Minibinder mutations against an Aliikangiella acyl-CoA thioesterase

A glutamate on a helix of the target, an acyl-CoA thioesterase from Aliikangiella, stood out in the binding site: the 86-residue starting minibinder hydrogen-bonded to it right where the binder's second helix began. All structures and effects described here came from computational prediction, not measurement.

Target sequence: MDAFNHINNTVYFRYFENARIEYFERTNINALMQKTKIGPILGETECKYLAPLTYPDKITVGAKVTEIKEKRFSQHYEVFSHKMNKVVAKGRGEIVYFNYADAQTCRIPDEILAAIDRLENQVAGER

Starting binder: QIDLEKLLRRAAETESIDVFRYLLAQLIIARKKGEISSLEMYQALLKVLKPMLQRLEERPELYSEFMVQMAKNDIAEAEEKIKELQ

Co-folded model of the target and the binder:
Amino acid sequence: MDAFNHINNTVYFRYFENARIEYFERTNINALMQKTKIGPILGETECKYLAPLTYPDKITVGAKVTEIKEKRFSQHYEVFSHKMNKVVAKGRGEIVYFNYADAQTCRIPDEILAAIDRLENQVAGER
Amino acid sequence: QIDLEKLLRRAAETESIDVFRYLLAQLIIARKKGEISSLEMYQALLKVLKPMLQRLEERPELYSEFMVQMAKNDIAEAEEKIKELQ
């Protein structure tokens, strides 16, 4: 937090990480990783800063999957400020599936693909 | 060739679970490539896993019991492997 009560820009990446972890929980990625040693690694991430946040604020962070490939998927993030009533940051994460037992990238498991599809369809229906 | 000093410095400086996971993966890859020994790998894994566990335990509202227990299990395994290799 800077001297003028603005939130430091690096905190947006922390917001994205929190949303990503919750997404992984809701799609059982974390549970499957514990069981199988197969799970996601963040390969790339970026943030576009649209407006500075000021403390206090209530924020909502959205995450959705925008593209799925055999061994990786992309997520889009948005940070919404309830105080300012607008999106104040957007982000992207590239998630690569990795097998820790084999030390190499791997296919996204079919059950994870199905869980992502169910979650994304549920969210789209709730718009 | 893996730069262990740089990797461990990054592990000591970061608060990001994603960065911790990336560093763990780099160590495992380096072992598979033969750039470090199994003993060196497990010793380095502990130096990444312990600060990661501390971070997970500091924010229980953000991090699930699965994540905490996985880190604890990985630490215990590394400690056991180090004893066997020494």

That glutamate, target E17, met binder S16 and the backbone of binder I17 and D18. Nearby, binder E15 and D18 formed salt bridges with target R14 and R20, respectively. The rest of helix 2 lay along target M33, I41, F98, Y100 and A103. A binder loop carrying L62, Y63 and S64 led into helix 4, and together they covered target N18, I21, E25, A31, M33 and Q34, with binder D74 pairing with target K37. Each step mutated the best design so far, called the parent.

Step 1 was R21Y, which ranked below the parent for predicted binding. In helix 2, binder R21 had hydrogen-bonded to target N30 and rested against target M33. The tyrosine kept the M33 contact but not the hydrogen bond, a plausible source of the loss. The starting design remained the parent.

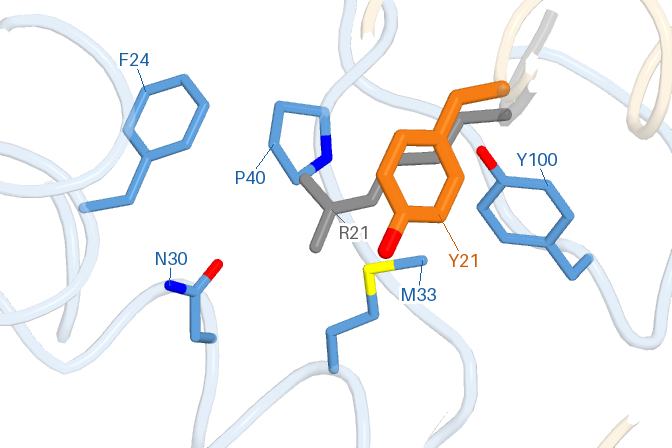
R21Y near target N30, M33 and Y100, with the old side chain in gray, the new one in orange and target residues in blue. The close-ups each come from a single predicted structure, whose polar contacts are dashed; only those that persist from model to model count as bonds in the text.

Step 2 introduced Y63L, and predicted affinity was roughly maintained. The loop tyrosine had lain against target I21, whereas the smaller leucine only grazed target E25. A new salt bridge between binder R59 and target E17 may have offset the lost packing. The mutation was not kept.

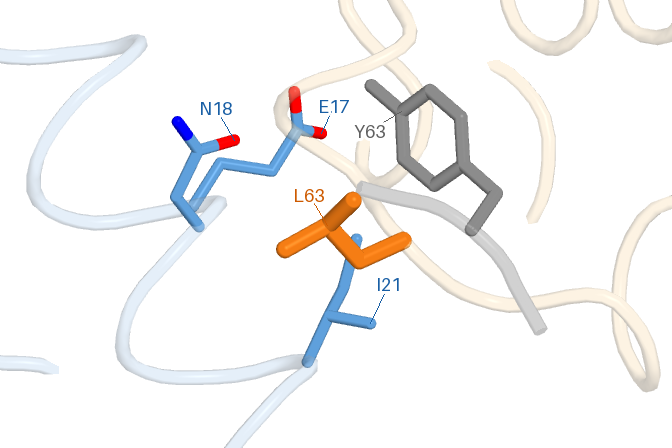
Y63L with target E17, N18 and I21.

In step 3, I17V + R21K + L62Y compromised predicted affinity. Binder V17 kept the isoleucine's contacts with target E17 and I21, but K21 lost the bond to target N30 and scarcely reached M33 and Y100. In the loop, Y62 hydrogen-bonded to target N18 and Y55. The whole binder shifted, moving its Y63 from target I21 to R14 and its F66 from target A31 to I21. No single mutation could be blamed, and all were dropped.

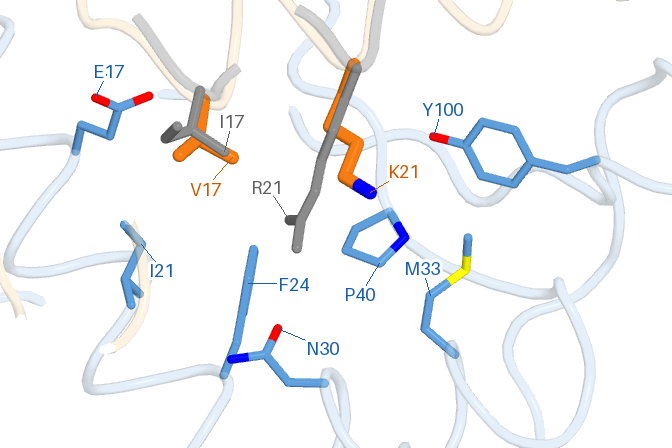
R21K and I17V among target residues including E17, I21, N30 and M33.

With E15D + D18S + R21Y in step 4, modelled binding came out far weaker than for the parent. The variant could not be placed reliably, so its contacts were unknown. It shortened the acid paired with target R14, removed the acid paired with target R20 and repeated the mutation from step 1. Disturbing both salt bridges may have added to the cost of the tyrosine. The parent stayed.

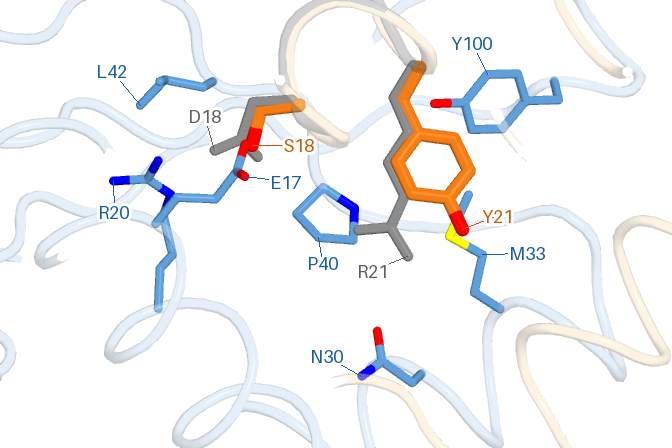
R21Y and D18S laid onto the parent's pose, near target E17, R20, N30 and M33.

Step 5, I17L, ranked lower than the parent for computed binding. At the start of helix 2, leucine made the same backbone hydrogen bond to target E17 and the same contact with target I21 as isoleucine. The contacts did not explain the drop, though the differently branched side chain may have fitted less snugly. Isoleucine was retained.

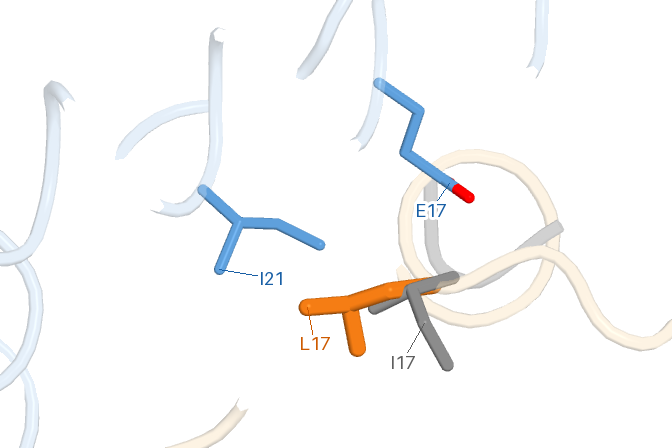
I17L beside target E17 and I21.

Step 6 combined R21Y + I28V + E40Q, and predicted affinity improved. Binder Y21 again rested on target M33, and this time also made a backbone hydrogen bond with target Y100. Further along helix 2, I28 had touched target Y100 and A103, while the smaller V28 sat against F98 and A103. Position 40, in helix 3, had no lasting target contact in either form. Since R21Y alone had fared worse, one or both companions apparently made the difference, perhaps with valine letting the helix settle against the aromatic patch. This variant became the parent.

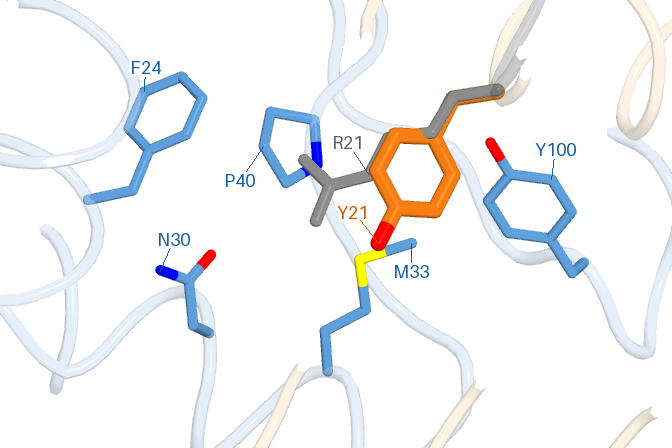
R21Y with target F24, N30, M33, P40 and Y100.

In step 7, E77Q severely compromised predicted affinity. In the new parent, E77 on binder helix 4 formed a salt bridge with target K37. Glutamine has nearly the same shape but no charge, and the variant had no dependable binding position, which suggested that the charge mattered. E77 was kept.

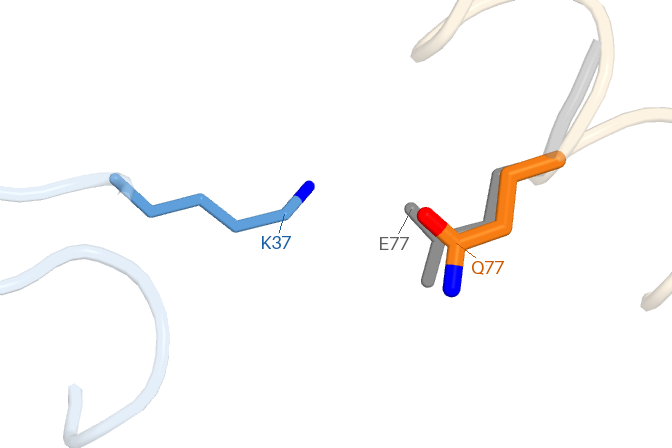
E77Q overlaid on the parent's pose, next to target K37.

With E80Q in step 8, computed binding came out about equal to the parent's. Binder position 80 lay about a helical turn beyond E77, and neither side chain there engaged the target consistently. The same chemical change as in step 7 was probably tolerated because this acid had no partner on the target. The parent was unchanged.

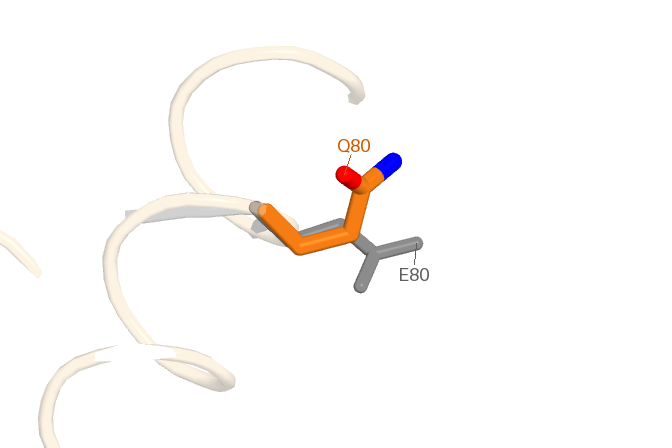
E80Q, with no target residue near enough to draw.

Step 9, I17G + Y63F + M70L, ranked far below the parent for predicted binding and gave no trustworthy complex. Binder I17 and Y63 had both leaned on target I21, and M70 on target M33 and Q34. Glycine removed a side chain and may have loosened the backbone that bonded to target E17, but its effect could not be separated from the missing hydroxyl at 63 or the branched side chain at 70. The set was discarded.

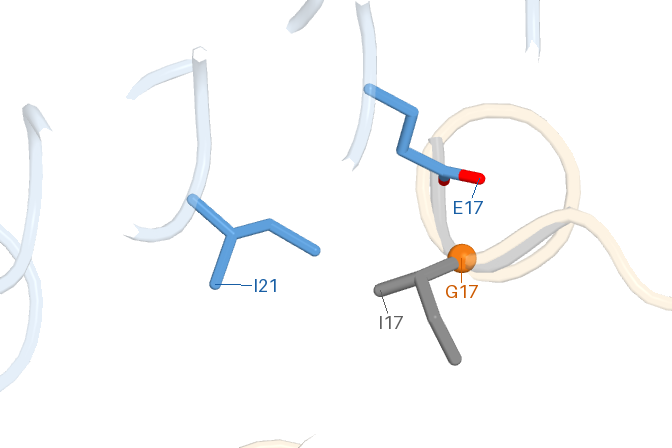
I17G with target E17 and I21.

Step 10 made L45I, and expected affinity was essentially maintained. Neither side chain at this helix 3 position held a contact with the target, and the exchange preserved size and hydrophobicity. Binder A25 picked up a contact with target I41 without evident benefit, so the parent stayed.

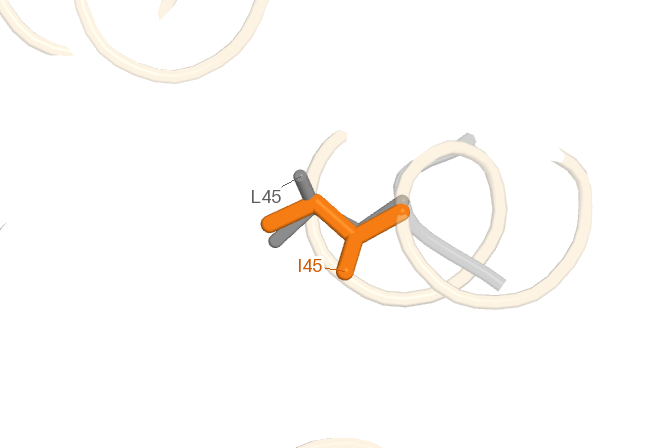
L45I, with no target residue within drawing range.

In step 11, Y63N sharply reduced predicted affinity. The binder's tyrosine had covered target I21, and with asparagine no reliable arrangement emerged. Leucine had been tolerated in an earlier parent even without that contact, so the position seemed to need a sizeable, mostly nonpolar side chain more than tyrosine in particular. Y63 was retained.

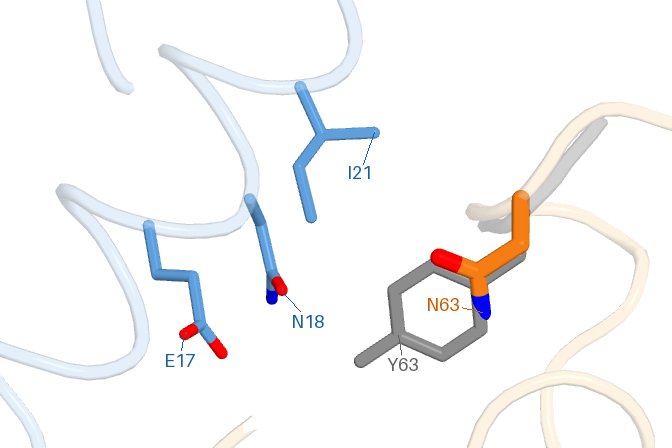
Y63N placed on the parent's pose, near target E17, N18 and I21.

With S16P + L62S + M70N in step 12, modelled binding came out much weaker than for the parent. Binder P16 lost the serine's hydrogen bond to target E17 and only brushed it. S62 exchanged packing against target N18 for a backbone hydrogen bond, and N70 hydrogen-bonded to target Q34 but left M33. Binder R59 also came close to the like-charged target R14. The new polar bonds apparently did not repay the losses, although no mutation was tested alone. None was kept.

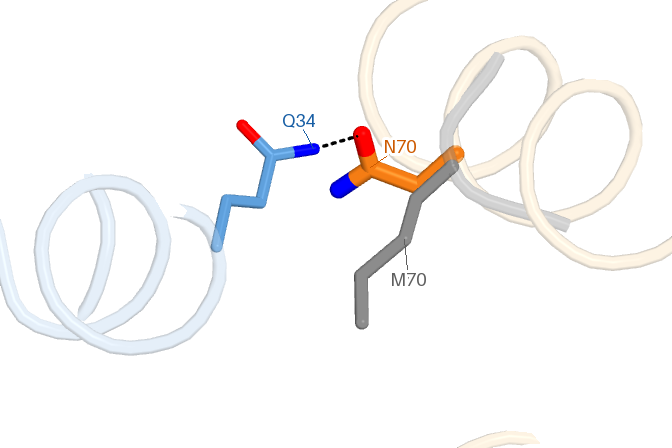
M70N beside target Q34, with the parent laid onto the variant's pose.

Step 13, E77L, ranked far lower than the parent for computed binding. Leucine could not replace the salt bridge from binder E77 to target K37, and the binder's placement became uncertain. A nonpolar substitute thus served no better than the neutral amide of step 7, again pointing to the charge. The parent stood.

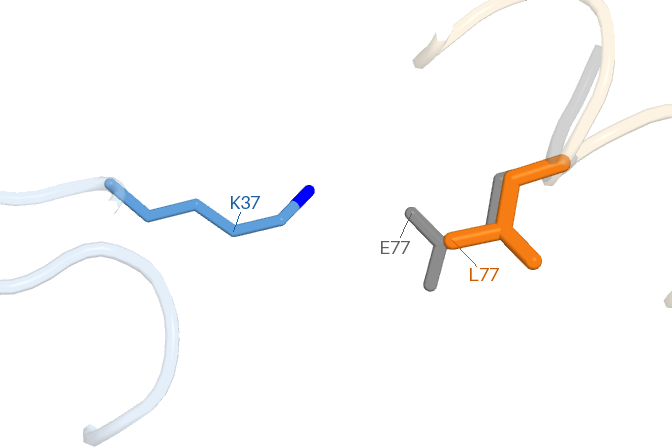
E77L superimposed on the parent's pose, with target K37.

Step 14 introduced P51V, and predicted affinity improved. Neither residue at this helix 3 position had a persistent target contact. Proline lacks the backbone hydrogen that a helix uses for bonding, so replacing it may have steadied helix 3 and adjusted its neighbor. On helix 4, F66 gained a contact with target Q34, and M70 took over from M67 against target N30. P51V was carried forward.

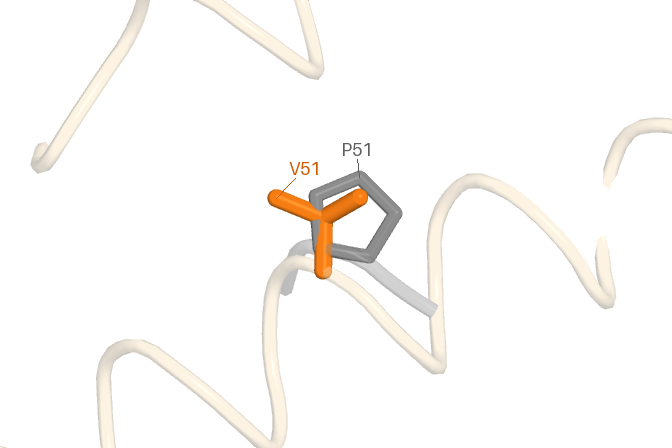
P51V, with no target residue close enough to show.

In step 15, L49N boosted predicted affinity. This position also lay in helix 3 and made no regular contact with the target before or after. Binder S64 and M67 settled against target N30 and F66 against target E25, while the contacts gained in step 14 disappeared. The effect was presumably indirect, and these exchanges did not establish why asparagine helped. The variant became the parent.

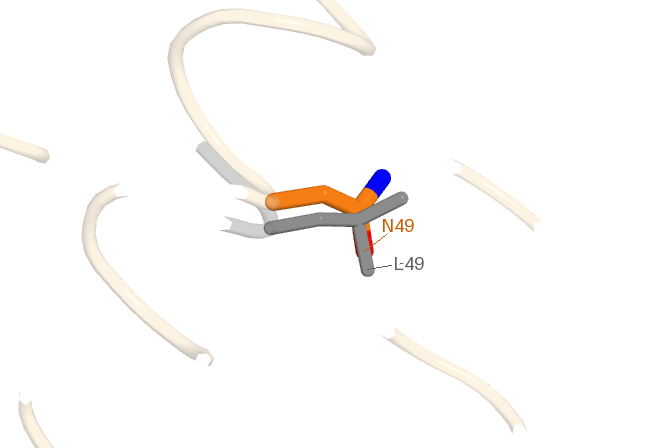
L49N, with no target residue near enough to appear.

With L62F + F66A + Q69G in step 16, computed binding came out weaker than for the parent. Binder F62 pressed against target N18 and I21, which leucine had only skimmed. On helix 4, F66 had covered target E25, N30 and A31, whereas A66 touched N30 and Q34. Position 69 remained at the fringe of target Q34, and binder R59 approached target R14. The lost ring, a helix-weakening glycine or that charge repulsion could each have outweighed the added packing. The set was dropped.

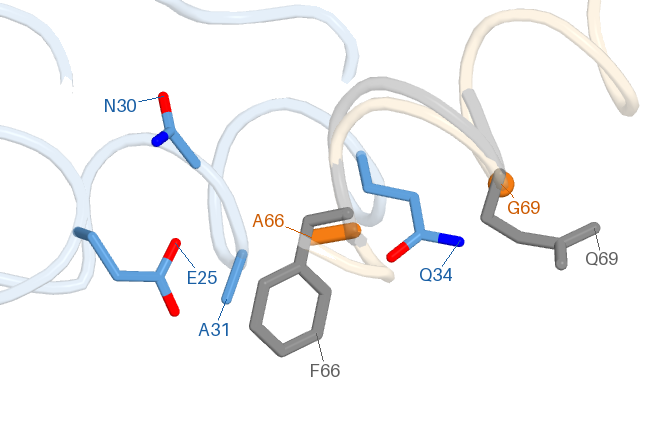
F66A and Q69G with target E25, N30, A31 and Q34.

Step 17, E15Q, ranked far beneath the parent for predicted binding. The loop glutamate had formed a salt bridge with target R14, and the neutral variant found no well-defined position on the target. The charge pair therefore seemed important. Aspartate in step 4 had kept the charge, but the accompanying mutations obscured its effect. E15 stayed.

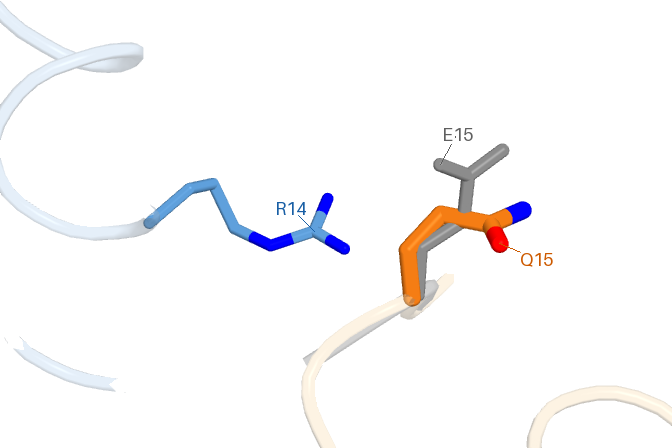
E15Q laid over the parent's pose, beside target R14.

Step 18 made S16R, and expected affinity worsened greatly. Binder S16, just before helix 2, had hydrogen-bonded to target E17. Arginine might seem a natural partner for that acid, but no credible complex resulted. Its bulk, its charge near target R14 or the loss of a serine suited to capping the helix could have been responsible. Serine was kept.

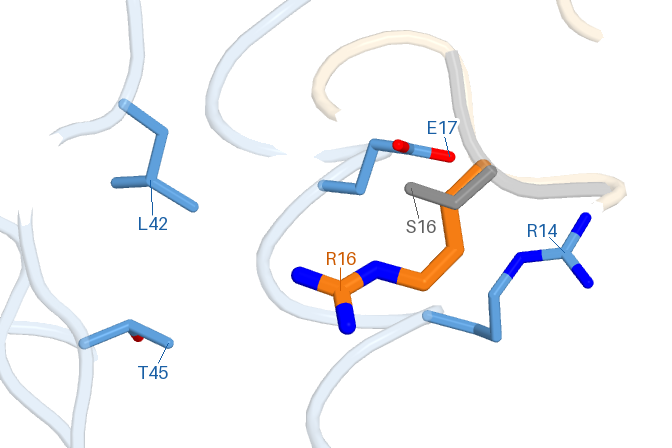
S16R set onto the parent's pose, among target R14, E17, L42 and T45.

In step 19, E77D heavily compromised predicted affinity. Aspartate preserved the charge that binder E77 had offered target K37, yet the binder again could not be placed with confidence. The side chain is one methylene shorter, so together with E77Q and E77L this suggested that both charge and reach were needed. The mutation was rejected.

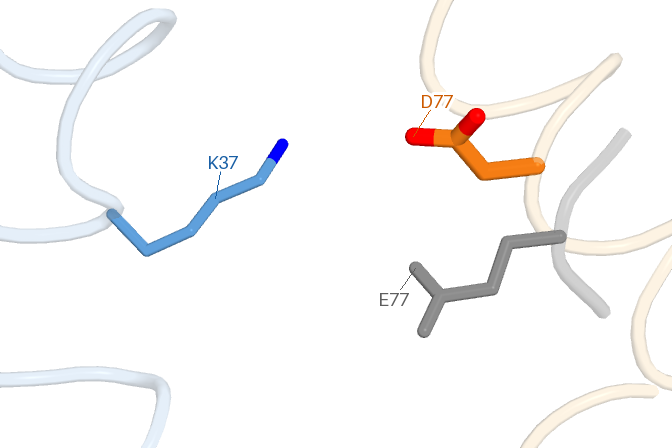
E77D with target K37.

The best design was the one from step 15, carrying R21Y + I28V + E40Q + L49N + P51V. It ranked far above the starting design for predicted binding, and its interface was modelled with confidence.

Final binder: QIDLEKLLRRAAETESIDVFYYLLAQLVIARKKGEISSLQMYQALLKVNKVMLQRLEERPELYSEFMVQMAKNDIAEAEEKIKELQ

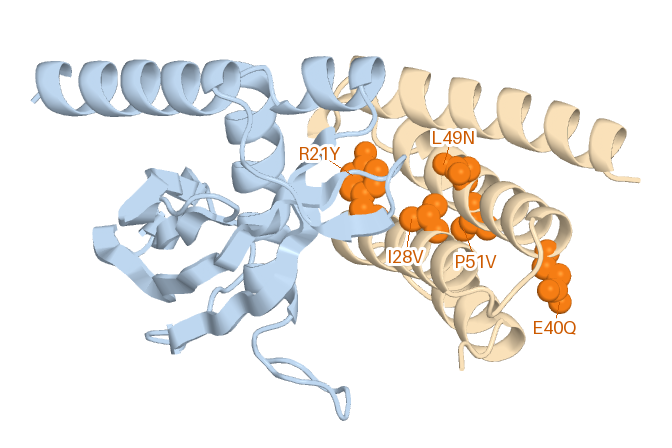
The whole final complex, with the target in pale blue, the binder in pale orange and side chains that differ from the start as orange spheres.

Overall, the predictions favored a binder with acids facing the target's basic residues. The clearest cases were glutamate at binder position 15 for target R14 and glutamate at 77 for target K37. Binder D18 paired with target R20, although it was never mutated alone. Around target E17, the preferred arrangement was a small hydrogen-bonding serine at 16, followed by the exposed backbone of helix 2, with isoleucine at 17 against target I21.

Elsewhere, the predictions favored mostly nonpolar cover. Binder L24, A25, V28 and I29 lay on the target patch of F98, Y100 and A103, with K32 hydrogen-bonding to target D102 and Q104 at its edge. Position 63 suited a bulky, largely hydrophobic residue, and F66, M67 and M70 covered the target surface from I21 to Q34, though none of those helix 4 residues was tested alone. Tyrosine at 21 was favored only alongside V28 and Q40. Away from the interface, valine at 51 and then asparagine at 49 each improved predicted binding.

The changes to avoid, by the same predictions, were neutralizing binder E15 or E77, shortening E77, and placing arginine at 16 or asparagine at 63. Leucine at 17 and R21Y on its own were also disfavored, though less severely.